User: The target is a peptidase inhibitor family I36 protein from Actinomycetes: MSAISARVRPLRVAVPLAASIGLLLSTGSGTAQADTTADPATACPFSRTLCLFDQPDYNGARFTAQSLNPPTGVCVDLVEHGWGGTRARSAVNNAPQTPVLFAGSDCTGSPLPLSGNGLNASFTFDAKSVIVH

The starting minibinder is: MKKKIKIAGYEIYVDDVKIKDNYIEFEAYTKKDGKTYLYVEVEINKNAIVSQGPEEERDEALDEFFKFLNGLGDLPKKERDKKIDELKELLK

Predicted complex (target, then binder):
């Protein structure tokens, strides 16, 4: 997760919440394991938005995408944002239509609809793009 | 040079701003207690709003900023486009 995205954008400043980082990490030294399920409403608190997470159960880094032309599907490139391949492992969708991951660029190739009533707690799919509505 | 803007009642710092006819791209972060809290990449283009950030260290101001950004899709198109144009002017 601390991996640099495929887009060569350095993490700005290694000075996160210095005091809170150290203390919070220590406080959570059994830090909620990746095997615990995050609350989807807290993990993705945005209307009309697809959230992808790089760990199962809505944990890890978060990628969000929303269409500005509903109800028309819009294709979002995952590779250019460093989210290509099997990086996405869970998803919360708050948009009314089912998003679809695609193995090819420009929403071509094999599809994987994220159809679990907006909640897809675990999947592995080599994706290059996604349609959101 | 970093810019300070006010969105949704929060002062947000932006950097690496790129504005083109078809998109806005930038990094956003906040400061609290004299310290910088790092943030997220944001891209808004004519078809989509896209953002990403790490698992850790999301503070309240950035959470509200994401709610503002991702709330744009709930607005009628004319109102949304006006707010996006206003955001472009703030970032210039």

Where do they meet?

Advisor: Binder residues 49 to 53 pair with the target strand running from Arg62 to Gln66. A binder helix lies against target Phe46, and binder Asn47 and Arg80 hold target Leu68. All structures and binding effects here are computed and would need testing in the lab.

User: The first trial swaps binder Tyr37 to Phe and Lys46 to Ile. Tyr37 has no steady contact, and Lys46 grazes target Leu68 and Asn69. Which binds more strongly, this variant or the parent, meaning the best design so far?

Advisor: Neither; they are predicted to be equivalent, so the parent stays. Ile46 hydrogen-bonds to target Asn69 through its backbone, which needs no particular side chain. Phe37 makes no steady contact.

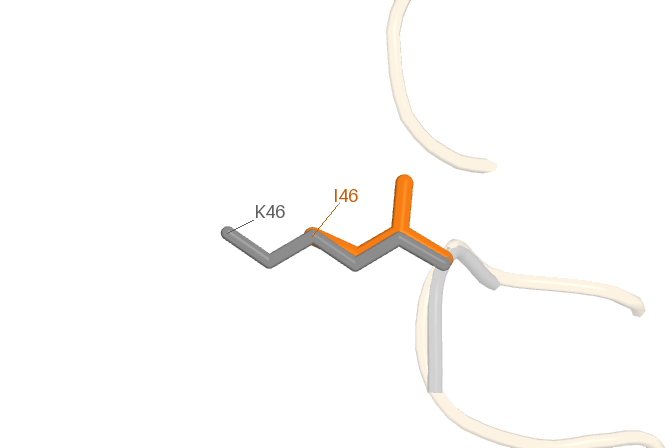
Lys46 to Ile, with the old side chain gray and the new one orange; target residues, blue in close-ups, are too distant to appear. Dashes in these pictures mark polar contacts in a single prediction; some don't hold up in repeat predictions, and the text doesn't count them.

User: Next are Lys46 to Arg and Gly73 to Ser. Gly73's backbone bonds to target Gln66. Does this hurt binding?

Advisor: No, predicted binding is essentially unchanged. Arg46 stays peripheral, while Ser73 bonds to target Gln66 and touches Leu68 and Pro70, suggesting room for a small side chain.

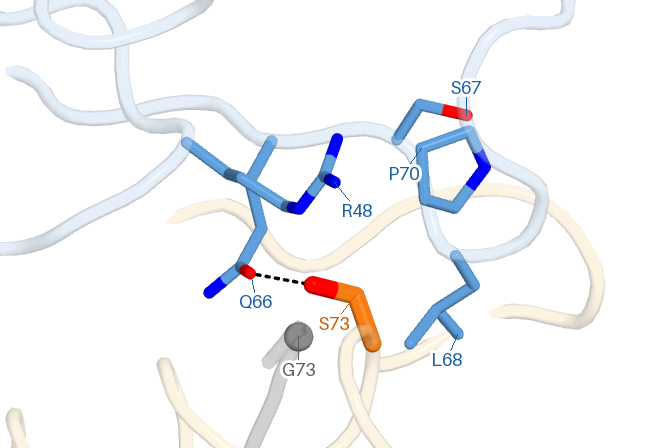
Gly73 to Ser, with target Arg48, Gln66, Leu68 and Pro70.

User: Gain, loss or no change from Lys46 to Glu with Ala48 to Pro? Ala48 rests on target Val74.

Advisor: A predicted loss. Pro48 touches target Val76 instead, Glu46 stays marginal, and binder Asn47 loses its bonds to target Leu68 and Asn69. Proline may distort the start of the pairing strand, though the swaps are not separated.

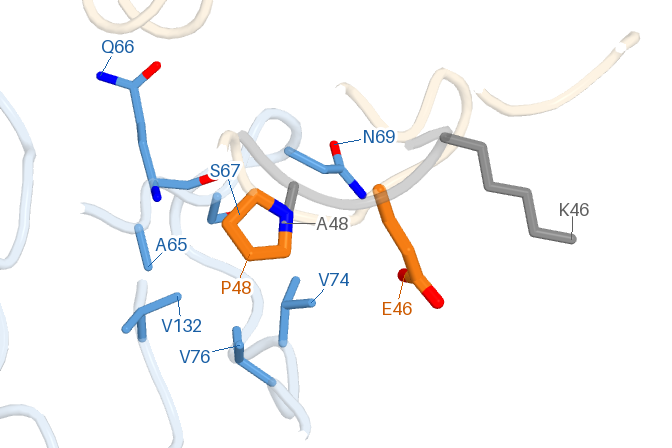
Ala48 to Pro and Lys46 to Glu, with target Asn69, Val74 and Val76.

User: Take Pro54 to Glu and Asp74 to Glu. Pro54 brushes target Ala61, and Asp74 bonds to target Ser47. Is this worse than the parent?

Advisor: No, they are comparable in the predictions. Glu54 reaches target Leu11, while the longer Glu74 touches Ser47 without the hydrogen bond.

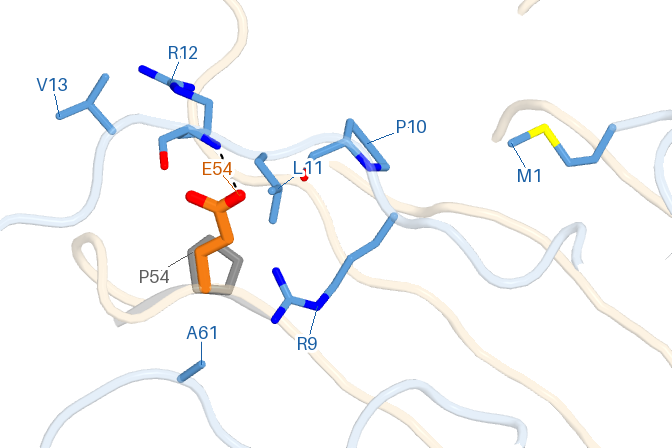
Pro54 to Glu, with target Leu11, Arg12 and Ala61.

User: Suppose Asp15 goes to Gln and Val50 to Ile. Asp15 forms a salt bridge with target Arg12, and Val50 sits against target Phe63 and His81. Is binding predicted to drop?

Advisor: No, it is predicted to stay level. Gln15 loses the bridge, while the larger Ile50 adds target Val76. The effects may be small or may cancel.

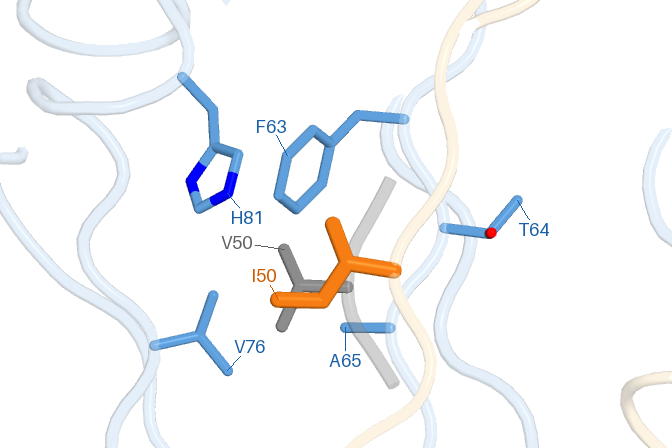
Val50 to Ile, with target Phe63, Val76 and His81.

User: How do Arg58 to Lys and Leu87 to Ile rank against the parent? Arg58 lies near the like charge of target Arg62; Leu87 has no steady contact.

Advisor: They look equivalent in the model. Neither new residue holds the target, and both keep their chemical character. The starting design remains the parent.

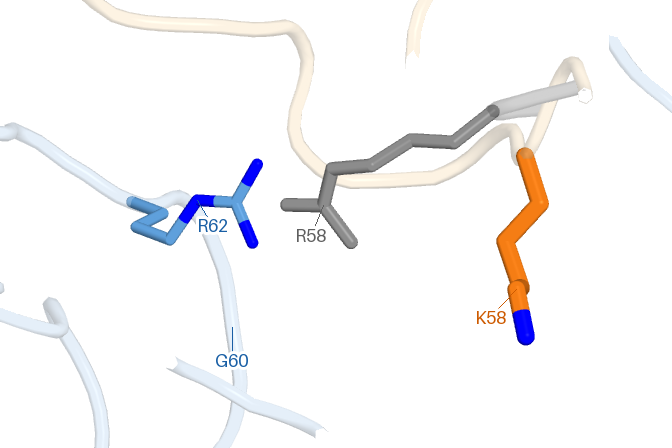
Arg58 to Lys, with target Gly60 and Arg62.

User: Now Glu56 to Pro and Asn70 to Tyr. Glu56 has no steady contact; Asn70 touches target Phe46 and bonds through its backbone to Gln66. Is binding harmed?

Advisor: No, it is predicted to benefit, and this becomes the parent. Tyr70 spreads across target Phe46, Thr49 and Gln66 and hydrogen-bonds to Thr64, while Pro56 meets Arg62. An aromatic ring with a polar tip plausibly suits this mixed surface, and proline may steady its loop. Either swap could be responsible.

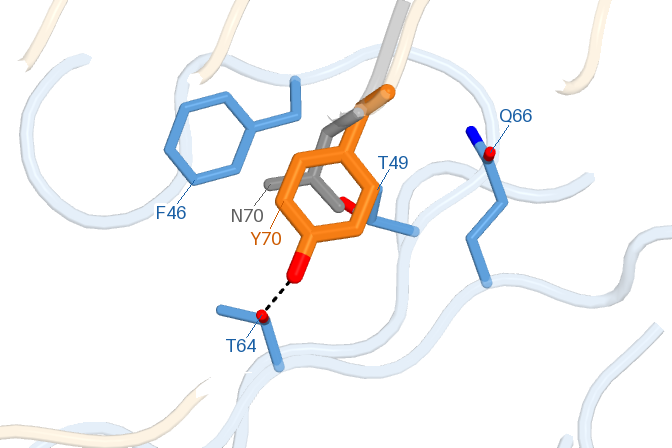
Asn70 to Tyr, with target Phe46, Thr49, Thr64 and Gln66.

User: Ile49 pairs with target Gln66 and leans on Leu68, and binder Leu69 skims Gln66. Gain, loss or no change from Ile49 to Tyr with Leu69 to Thr?

Advisor: A computed loss. Tyr49 keeps the backbone pairing but leaves target Leu68, and Thr69 makes no steady contact. Binder Gly73 and Asp74 also release target Arg48. The original aliphatic pair probably seats the strand and helix better.

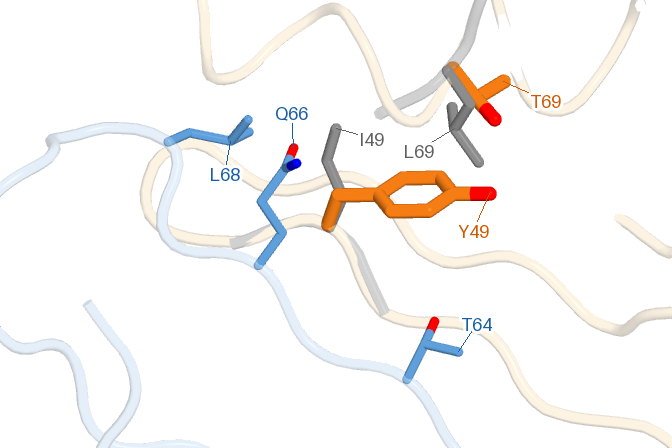
Ile49 to Tyr and Leu69 to Thr, with target Thr64, Gln66 and Leu68.

User: Consider Lys46 to Arg with Arg80 to Val. Lys46 is still peripheral; Arg80 lies against target Leu68 and bonds to its backbone. Is the variant worse?

Advisor: Yes, it is predicted to be far worse. Val80 still touches target Leu68 but loses the bond. Since Arg46 appears in an earlier neutral trial, suspicion falls on valine, perhaps too small to cover Leu68 well.

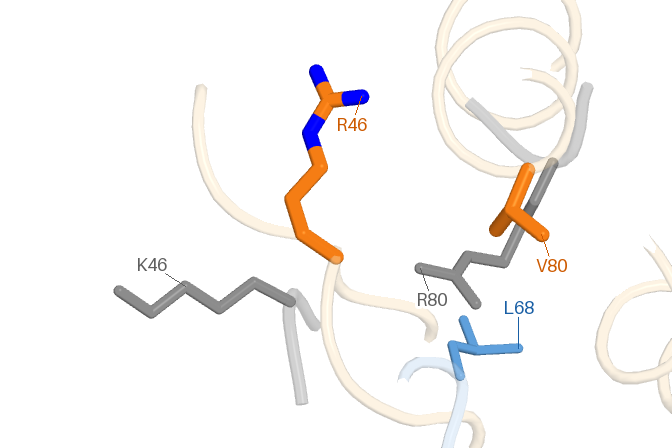
Arg80 to Val and Lys46 to Arg, with target Leu68 and the old binder overlaid on the new pose.

User: Ser51 bonds to target Thr64 through both backbone and side chain. With Ser51 to Ile alone, is binding expected to fall?

Advisor: No, it is expected to hold level, so the parent stays. Ile51 keeps the backbone bonds, suggesting the hydroxyl is dispensable.

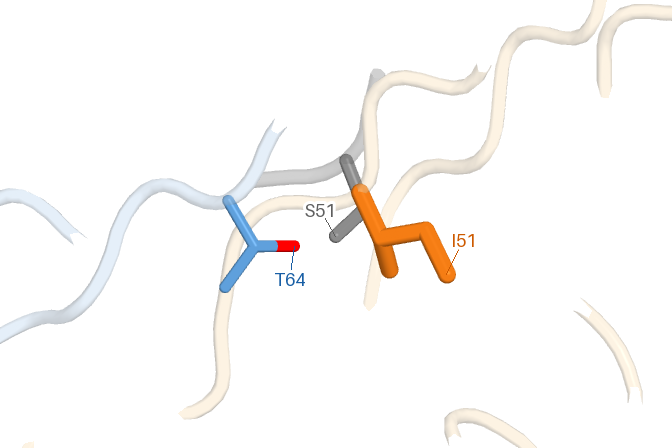
Ser51 to Ile, with target Thr64 and the old binder overlaid.

User: Rank Lys46 to Trp with Asn47 to Glu against the parent. Beside the marginal Lys46, Asn47 bonds to target Leu68 and Asn69 and touches Val74.

Advisor: The parent is predicted to bind far more strongly. Glu47 gains a salt bridge to target Arg7 but loses the Asn69 bond, although Trp46's backbone makes one. This loop may need a short, neutral amide, or the bulky tryptophan may be at fault.

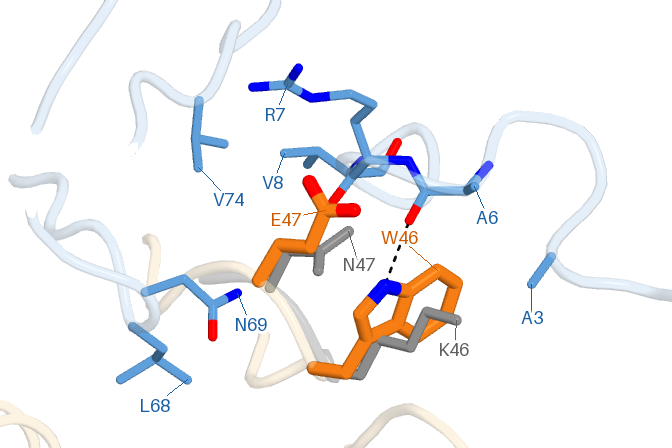
Asn47 to Glu and Lys46 to Trp, with target Arg7, Leu68, Asn69 and Val74 and the old binder overlaid.

User: What about Ser51 to Ile together with Glu55 to Ser? Ser51 bonds to target Thr64, and Glu55 rests on target Gly60. Does that hurt?

Advisor: No, it is predicted to help, giving a new parent. Ile51 keeps the backbone bonds, and Ser55 only brushes target Ala61. As the binder resettles, its Tyr39 meets target Arg12, Val50 meets Val76, and Pro56 meets Gly60. Ile51 alone is neutral, so the smaller, uncharged Ser55 seems to matter, perhaps in combination with it.

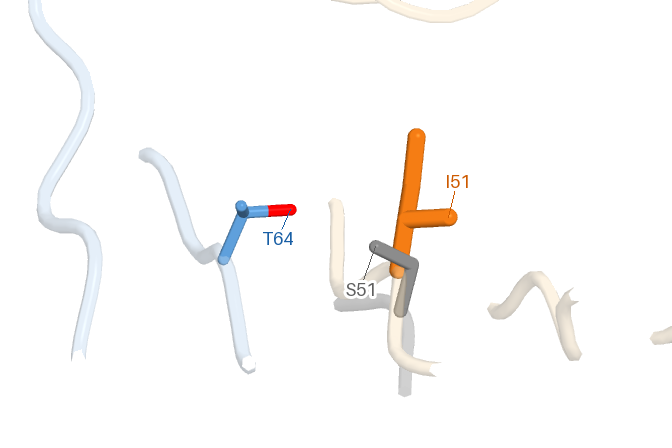
Ser51 to Ile, with target Thr64 and the old binder overlaid.

User: Ile51 now pairs with target Thr64. Gain, loss or no change from Ile51 to Leu?

Advisor: A large predicted loss. The pairing survives, but binder Tyr39, Val50 and Arg58 lose contacts with target Arg12, Val76 and Gly60, respectively. Leucine branches farther from the backbone and may fit this strand less well than isoleucine or little serine. Its own contacts don't explain the drop.

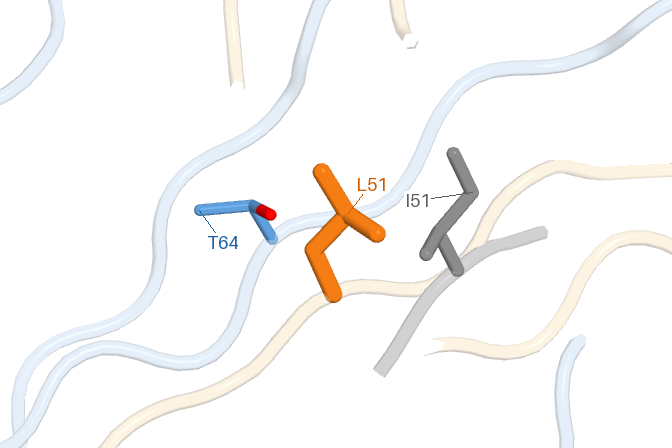
Ile51 to Leu, with target Thr64.

User: Is Glu25 to Asp with Arg80 to Tyr worse than the parent? Glu25 has no steady contact here, and Arg80 still holds target Leu68.

Advisor: No, they come out comparable in the predictions, and the parent stays. Asp25 remains uninvolved, while Tyr80 touches target Leu68 without the hydrogen bond. Set beside valine, this suggests bulk matters more than that bond.

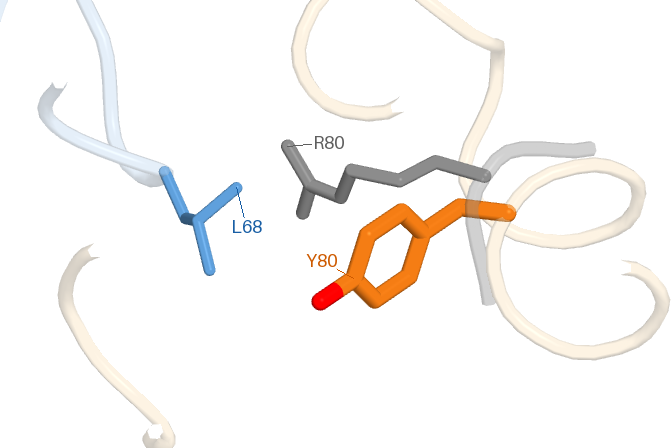
Arg80 to Tyr, with target Leu68.

User: In this parent, Arg58 bonds to the backbone of target Gly60 and lies against Arg62 despite their like charges. Would Arg58 to Leu lower predicted binding?

Advisor: Yes, it is predicted to drop sharply. Leu58 has no steady contact, and binder Tyr39, Val50 and Pro56 lose their recent gains. A long polar side chain probably suits this spot; the earlier lysine is one too, and is tolerated in a parent lacking the Gly60 bond.

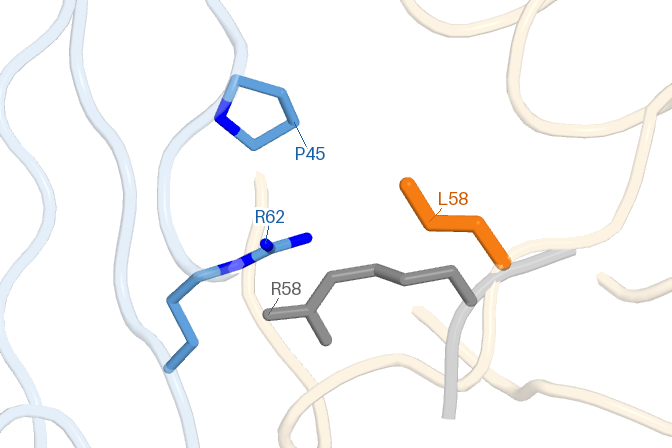
Arg58 to Leu, with target Pro45 and Arg62 and the old binder overlaid.

User: Thr36 has no steady target contact. Which binds more strongly, the parent or Thr36 to Trp?

Advisor: The parent, by prediction. Trp36 makes no steady contact either, yet binder Glu27 loses its salt bridge to target Arg12, and Val50 and Pro56 lose contacts. Any effect is presumably indirect, perhaps through the binder's own sheet.

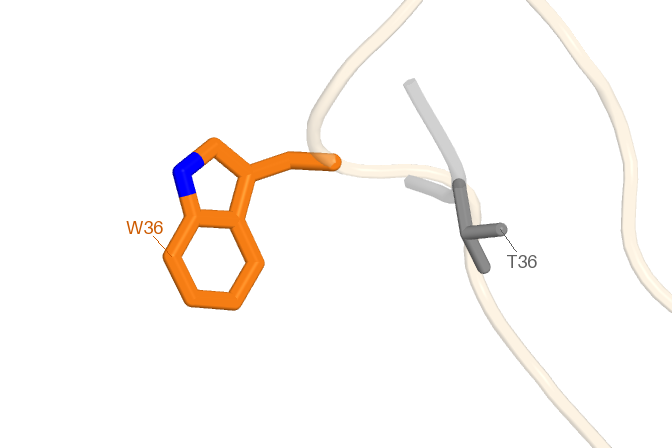
Thr36 to Trp, with the old binder overlaid and no target residue close enough to draw.

User: Binder Phe66 touches target Phe46 and Thr64. Does Phe66 to Ile hurt?

Advisor: No, it helps in the predictions and becomes the parent. Ile66 keeps only target Phe46, while binder Gly53 regains backbone pairing with target Arg62. A smaller hydrophobic side chain may let the strands close together.

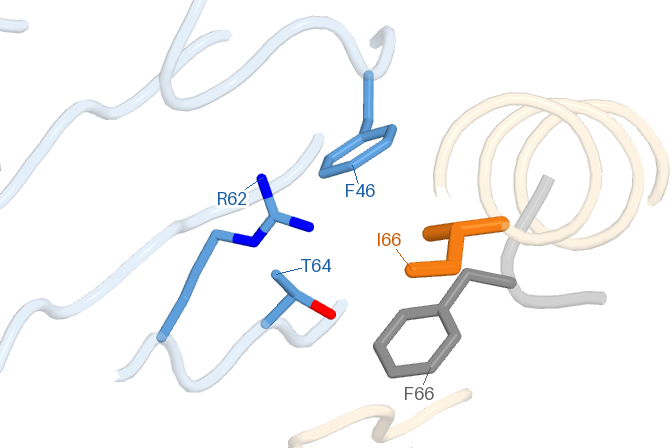
Phe66 to Ile, with target Phe46, Arg62 and Thr64.

User: Gln52 touches target Phe63 and Trp83, hydrogen-bonding to the latter. Gain, loss or no change from Gln52 to Glu?

Advisor: No predicted change. The similarly shaped Glu52 keeps target Phe63 but loses Trp83, so that bond appears nonessential.

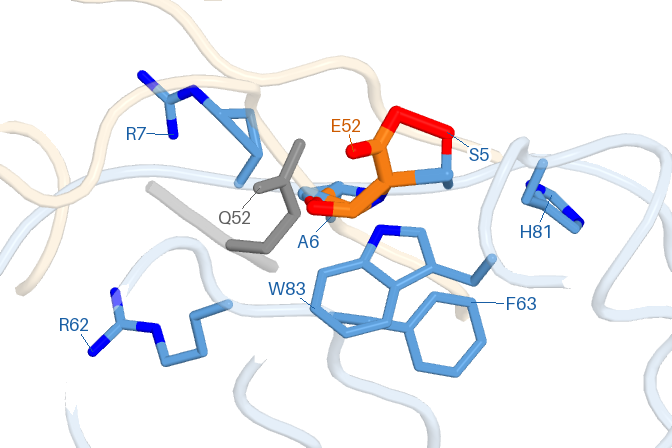
Gln52 to Glu, with target Phe63, His81 and Trp83.

User: Is Ser55 to Ala with Arg58 to Phe worse than the parent? Ser55 grazes target Gly60 and Ala61, and Arg58 holds Gly60 and Arg62.

Advisor: Yes, it is predicted to be worse. Ala55 grazes the same residues, but Phe58 has no steady contact, and binder Pro56 leaves target Gly60. The resemblance to Leu58 points to the missing arginine, although Ala55 is not tested alone.

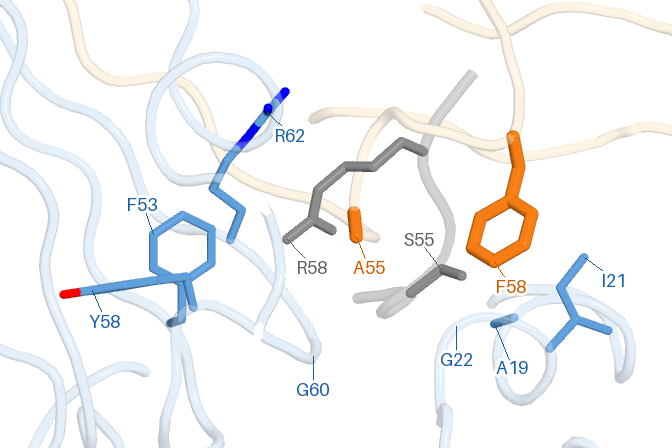
Arg58 to Phe and Ser55 to Ala, with target Gly60 and Arg62.

User: Which design comes out best overall?

Advisor: The one carrying Ser51 to Ile, Glu55 to Ser, Glu56 to Pro, Phe66 to Ile and Asn70 to Tyr. It is predicted to bind far better than the start, with a confidently modelled interface: MKKKIKIAGYEIYVDDVKIKDNYIEFEAYTKKDGKTYLYVEVEINKNAIVIQGPSPERDEALDEFIKFLYGLGDLPKKERDKKIDELKELLK

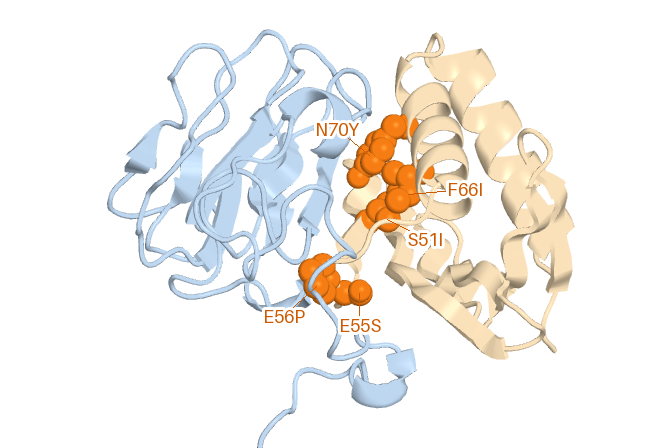
The final complex, with the target pale blue, the binder pale orange and changed side chains as orange spheres.

User: So what does this target want from a binder?

Advisor: The predictions favor a binder strand paired along target Arg62 to Gln66, with aliphatic Ile49 against target Leu68, valine or isoleucine at 50 against target Phe63, and isoleucine at 51. In the following loop, they favor small Ser55, Pro56, and Arg58 reaching the backbone of target Gly60.

Over target Phe46, the preferred helix carries compact, hydrophobic Ile66 and aromatic Tyr70, which also bonds to target Thr64. Around target Leu68, the predictions favor Asn47 and a large side chain at binder position 80, either arginine or tyrosine.

They disfavor leucine at 51, hydrophobic replacements at 58 and tryptophan at 36. On the less certain evidence of paired swaps, they also argue against Pro48, Val80, Tyr49 with Thr69, and Trp46 with Glu47.